Engineer: A threonine near the start of a helix sits at the centre of this site. The target is a STAS/SEC14 domain-containing protein from Gammaproteobacteria, and the binder is a nanobody, numbered sequentially along its chain.

Target: MLRIAPFKSDAEHVVPLEVDGEIGAQDFSNIVSTIEKRLEQHDTLRLYVEIKSLGGMSASTVFSELKDSIKHWDRFDKLAVVTDVEGVRTATTVIDKLAPKLECKTYRFDERESARQWVTA

Starting nanobody: EVKLVESGGGLVQPGGSLRLSCAASGSTSTILLMGWYRQTPGKQRDLVADIVDDGLAEYGDSVKGRFTISRDNTKNTVYLQMNSLKPEDTAVYYCYGVDTDSSNYWGQGTQVTVSS

Predicted structure:
Amino acid sequence: MLRIAPFKSDAEHVVPLEVDGEIGAQDFSNIVSTIEKRLEQHDTLRLYVEIKSLGGMSASTVFSELKDSIKHWDRFDKLAVVTDVEGVRTATTVIDKLAPKLECKTYRFDERESARQWVTA
Amino acid sequence: EVKLVESGGGLVQPGGSLRLSCAASGSTSTILLMGWYRQTPGKQRDLVADIVDDGLAEYGDSVKGRFTISRDNTKNTVYLQMNSLKPEDTAVYYCYGVDTDSSNYWGQGTQVTVSS
């Protein structure tokens, strides 16, 4: 499941996402709709993603599918990923190589406050 | 179109070793990420190990210390050395890869069976 998650700040240029298990096509469509609406209100956006589980998907597959679904990736400048799931460091490295204008950082769940501070700065 | 071809699976006794290989064909560039997932019937695929073209690697908790992943970028080939095998390692092992255009590829899978 991929959904919009609560974010403690009123930073509307940060899109907060939660991933918990398998992600369906409707989940991607809902997120894309939200992002496109926020791009009408903001010149650039940022992503804050908490990953609890991937349901057997690789993190690289998830981000590749999201990248293919969103048309204006040049309008994103930061991605914070919060997870204890294995394989995320390698996936983050792939993302940096595929989207070089996007600054990407990975945090563990016990570092969530640092992730929120970095992505809003 | 990139195709991933696994080899090296089979039947082995507990405590034994196997070496898996996966070659990517149909690409003129280095595949950015290569690795393995494994699956038992009725369960989701789990990360075994993966490795980026610069050598950064990650392992699933259950195989850390026993399995070693490596790659040969000139051959677009990834290797998994599996030591100290346990019956719990019995699964179908799927190669996967991500190329420079963000396309994802999965192999057909190779069976590894650890049984006395």

How do they meet?

Analyst: That threonine is the target's T90. The nanobody's CDR2 lies against its helix, while CDR1 covers the target's V94 and L98 farther along. CDR3 reaches another target helix at T61 and S64. All structures and binding effects here come from computation, not measurement.

Engineer: What happens with L33P in CDR1 and V98P in CDR3?

Analyst: The mutant ranks far lower than the start. The binder's L33 rests on the target's V94, and its V98 grazes the target's S60 and V94. With the prolines, no reliable complex emerges. Either could distort its loop by constraining the backbone.

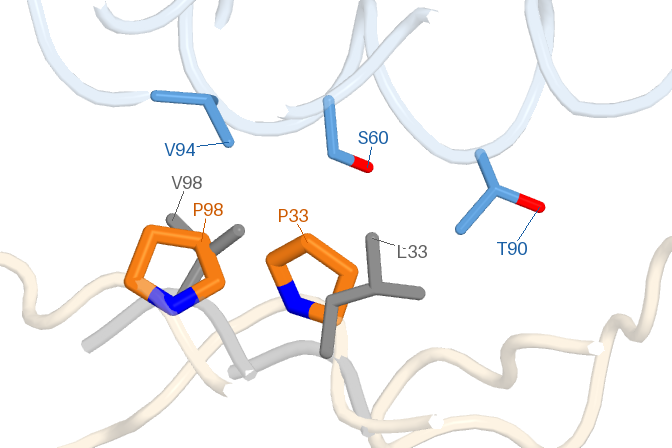
L33P and V98P near the target's S60, T90 and V94, with old side chains gray, new ones orange and target residues blue. Throughout, dashed lines are the polar contacts of just the one model drawn; a bond that most other predictions lack is treated as absent in the text.

Engineer: And L56N in CDR2 with T100R in CDR3?

Analyst: Predicted binding is much weaker. The binder's L56 lies against the target's R89 and T90, while its T100 only brushes the target's L98. The mutant's placement is uncertain, so lost nonpolar contact and added charge are both possible causes.

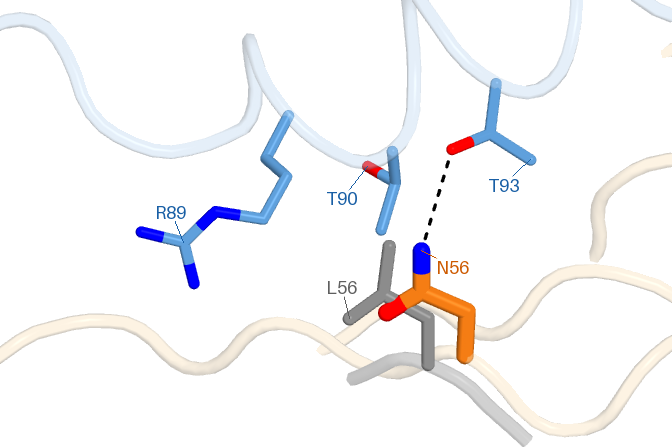
L56N beside the target's R89, T90 and T93.

Engineer: What about E58A alone, in CDR2?

Analyst: It ranks lower. The binder's E58 hydrogen-bonds to the target backbone from G87 through T90, and to the T90 side chain. Alanine keeps only faint contact with G87 and T90. A carboxylate suits the exposed backbone amides at a helix's start, which probably explains the loss.

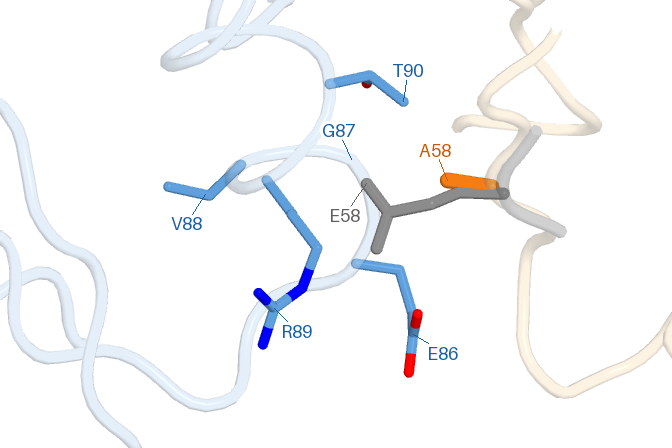
E58A beside the target's E86, G87, V88, R89 and T90.

Engineer: Suppose E58I comes with N104G in CDR3?

Analyst: That mutant falls far below the start. Isoleucine cannot make glutamate's hydrogen bonds, and glycine lacks the amide that links the binder's N104 to the target's T61 and S64. Both helices presumably lose a polar partner, though no dependable pose shows it.

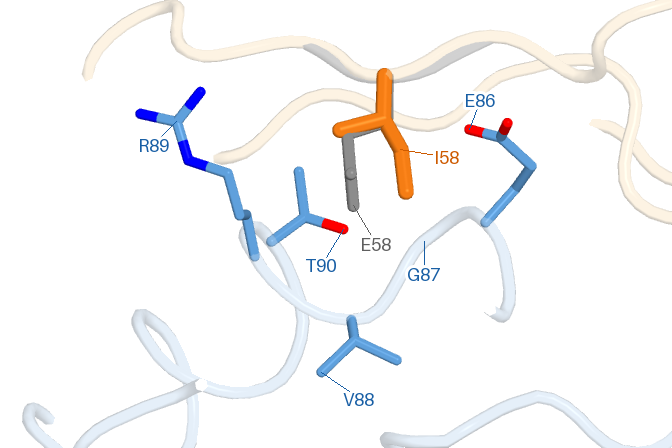
E58I laid onto the earlier design's pose, by the target's E86 through T90.

Engineer: How do D50H and Y59K fare in CDR2?

Analyst: They rank far lower together. The binder's D50 hydrogen-bonds to the target's T90, and its Y59 skims the target's E86. Histidine's ring might crowd T90, but the mutant cannot be placed reliably, and lysine may contribute too.

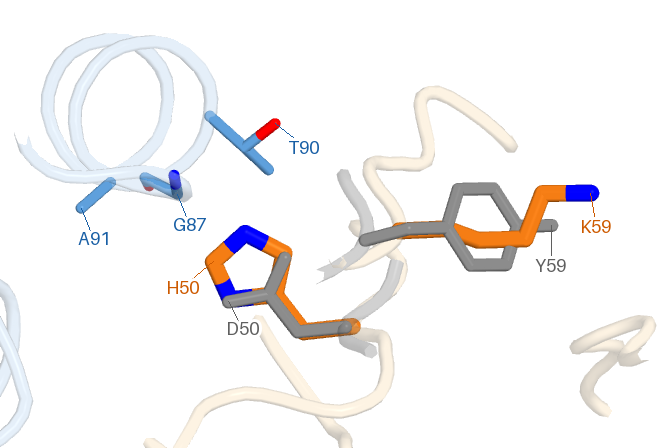
D50H and Y59K, with the target's G87, T90 and A91.

Engineer: What does T100V do?

Analyst: The rank is essentially unchanged. Valine, like threonine, just grazes the target's L98. Elsewhere the binder gains contacts, including a salt bridge from its K64 to the target's E86, and loses others, including its D50 hydrogen bond to T90. These may cancel, and the start remains the best design so far.

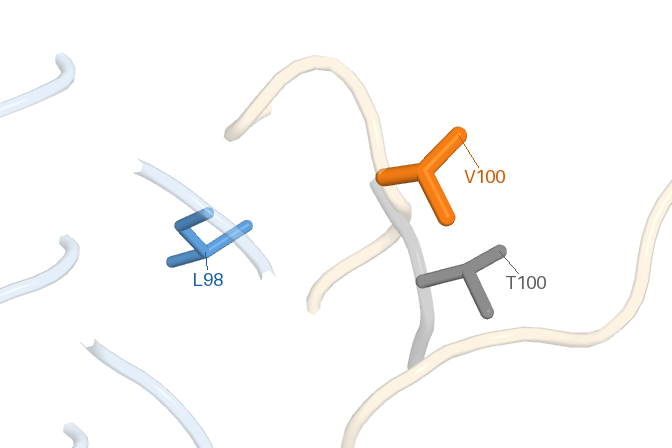
T100V beside the target's L98.

Engineer: Take D53Y in CDR2 with N104A.

Analyst: Predicted binding weakens sharply, and the pose becomes uncertain. Tyrosine cannot make the salt bridge from the binder's D53 to the target's K97, and alanine cannot replace asparagine's hydrogen bonds to the target's T61 and S64. Either loss could matter.

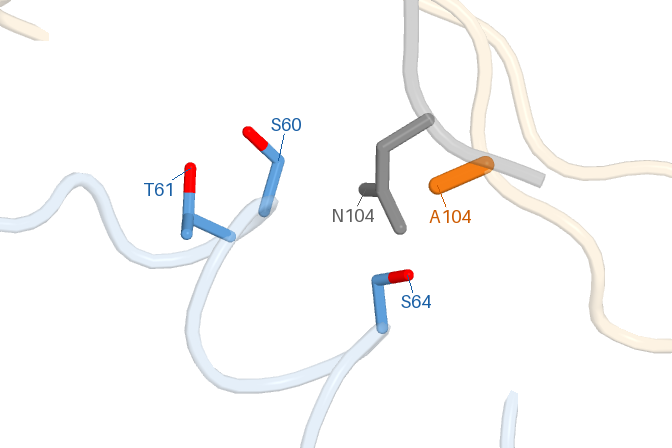
N104A near the target's S60, T61 and S64.

Engineer: And L33G with S102T in CDR3?

Analyst: This pair ranks far lower, with no trustworthy complex. Glycine removes the side chain covering the target's V94 and may loosen CDR1. The binder's S102 bonds to the target's S64 through its backbone, which threonine retains, although branching could shift the loop.

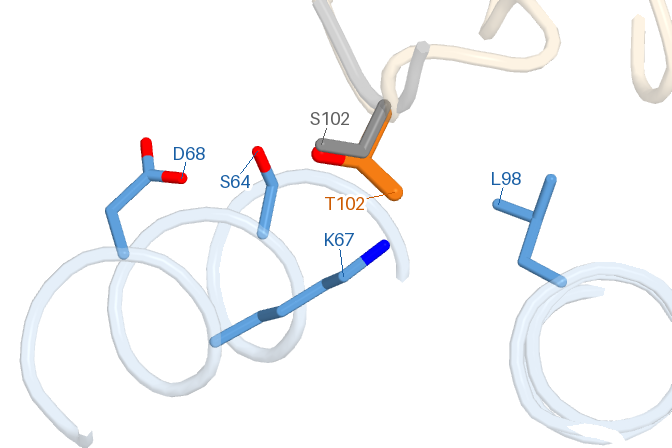
S102T near the target's S64, K67, D68 and L98.

Engineer: What about L56R by itself?

Analyst: Much weaker binding is predicted. The binder's leucine lies against the target's R89 and T90, so arginine would bring positive charge next to positive charge. Repulsion is plausible, but the mutant has no settled pose to confirm it.

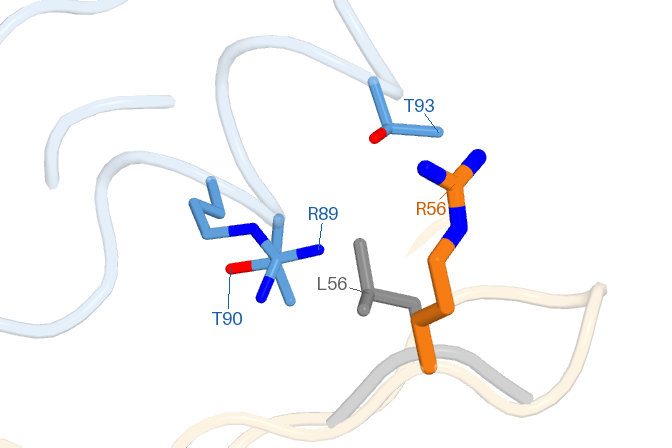
L56R laid onto the earlier design's pose, near the target's R89, T90 and T93.

Engineer: How about T28S in CDR1 with T100S?

Analyst: The mutant ranks higher and becomes the best design so far. Binder position 28 has no steady target contact either way, and position 100 still only brushes the target's L98. The binder's E58 gains contact with the target's E86, while its N104 loses packing against the target's T61. These contacts do not explain the improvement.

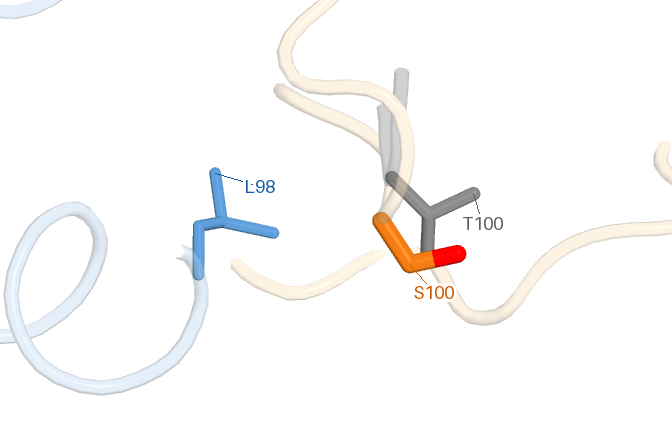
T100S beside the target's L98.

Engineer: With both serines kept, what does V98F do?

Analyst: Predicted binding is stronger, so this replacement carries forward. Valine scarcely reaches the target's S60 and V94, whereas phenylalanine presses against the target's S60, S64, V94 and L98. The ring appears to fill space between the two helices. The binder's V52 also gains contact with V94, while its L33 loosens there.

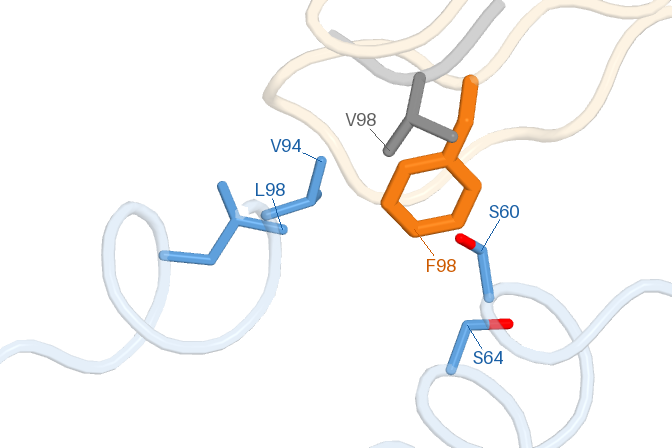
V98F among the target's S60, S64, V94 and L98.

Engineer: And D50Y on that design?

Analyst: It drops far below the best design so far. The binder's aspartate hydrogen-bonds to the target's T90, while the tyrosine mutant yields no credible pose. As with histidine, a rigid ring may not fit here.

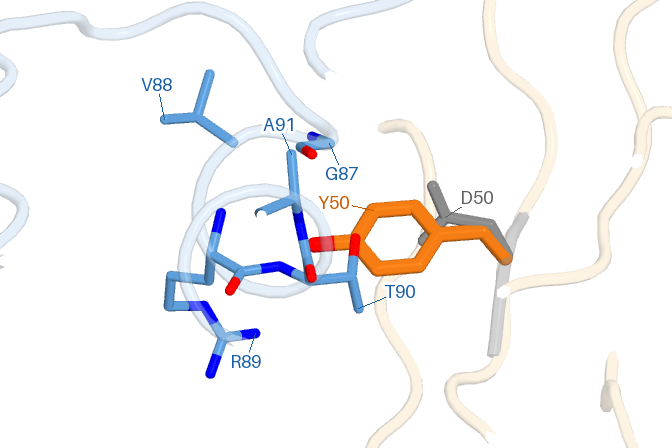
D50Y laid onto the earlier design's pose, by the target's G87 through A91.

Engineer: What if L33G is paired with Y59K?

Analyst: The ranking is far lower, and the complex is unresolved. The binder's L33 now only skims the target's S60, T90 and V94, and its Y59 the target's E86. Such light contacts explain little, so these side chains may instead support the nanobody's own shape.

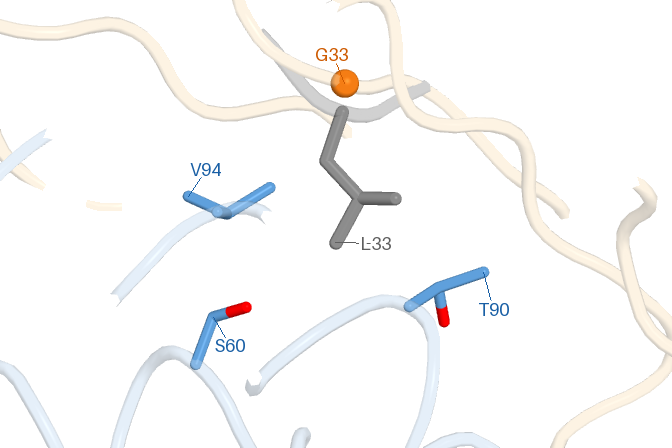
L33G laid onto the earlier design's pose, near the target's S60, T90 and V94.

Engineer: What comes of D50Q with L56D?

Analyst: Stronger predicted binding makes this the best design so far. Glutamine keeps the hydrogen bond to the target's T90 and also reaches the target's G87 backbone. Aspartate trades leucine's contact with the target's T90 and T93 for a salt bridge to R89, and the binder's A57 backbone now bonds to R89 too. Both replacements look complementary, but neither is tested alone.

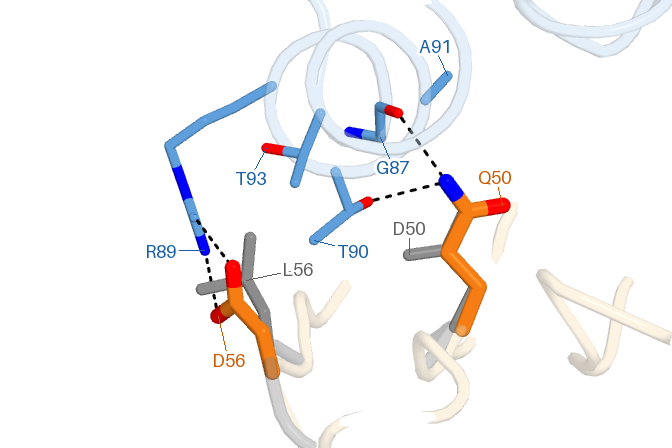
D50Q and L56D with the target's G87, R89, T90, A91 and T93.

Engineer: From there, what about V52L and D56G, both in CDR2?

Analyst: That mutant ranks lower. Leucine contacts the target's T90 and T93, where valine meets T90 and V94. Glycine gives up the R89 salt bridge and just grazes T90. The binder also loses its A57 bond to R89 and its D54 salt bridge to the target's K97. Lost charge pairing probably contributes, though leucine may share the blame.

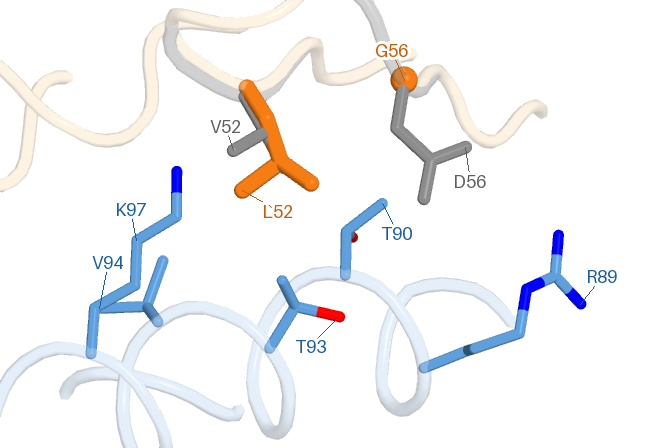
V52L and D56G with the target's R89, T90, T93, V94 and K97.

Engineer: And A57T in CDR2?

Analyst: Predicted binding stays about level, so it is not kept. Both residues bond to the target's R89 through their backbone, which may make the side chain unimportant. The binder's R45 gains contact with the target's G56, without evident benefit.

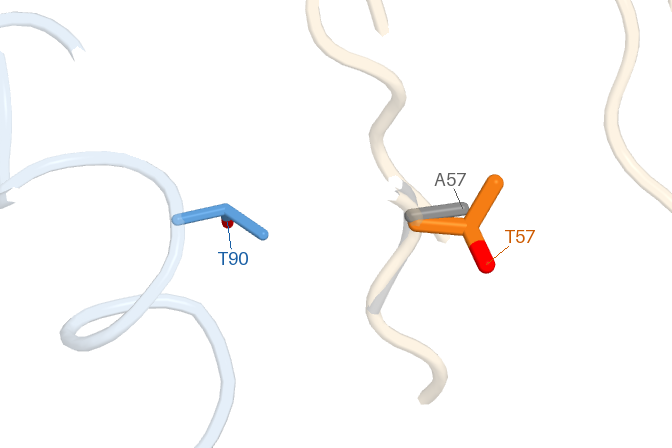
A57T near the target's T90.

Engineer: Which design is best overall?

Analyst: The one carrying T28S, D50Q, L56D, V98F and T100S. It ranks far higher than the start, with moderate confidence in its predicted interface.

Final nanobody: EVKLVESGGGLVQPGGSLRLSCAASGSSSTILLMGWYRQTPGKQRDLVAQIVDDGDAEYGDSVKGRFTISRDNTKNTVYLQMNSLKPEDTAVYYCYGFDSDSSNYWGQGTQVTVSS

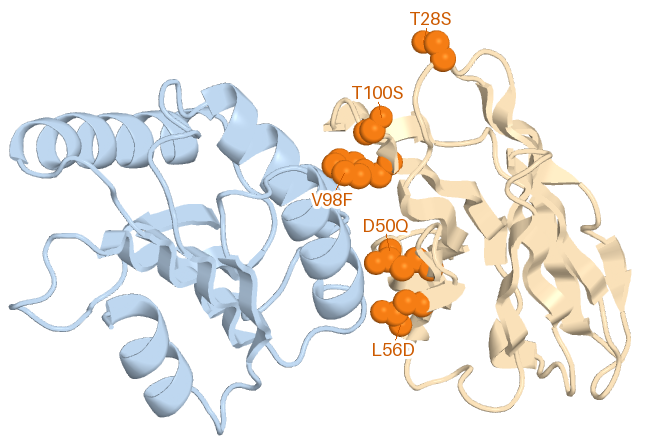
The final complex, with the target pale blue, the binder pale orange and the changed side chains as orange spheres.

Engineer: What does this target want from a binder?

Analyst: The predictions favor polar partners around the target's G87 and T90: glutamate at binder position 58 and, alongside aspartate at 56, glutamine at 50. Acidic side chains at binder positions 53, 54 and 56 pair with the target's K97 and R89. The target's V94 and L98 suit nonpolar cover from the binder's L32, L33, V52 and especially phenylalanine at 98. The binder's N104 supplies an amide for the target's T61 and S64.

On the binder, the predictions argue against alanine at 58, arginine at 56 and tyrosine at 50. Proline in the contacting loops, glycine at 33, lysine at 59 and removal of the amide at 104 also look unfavorable, though that evidence comes only from paired replacements.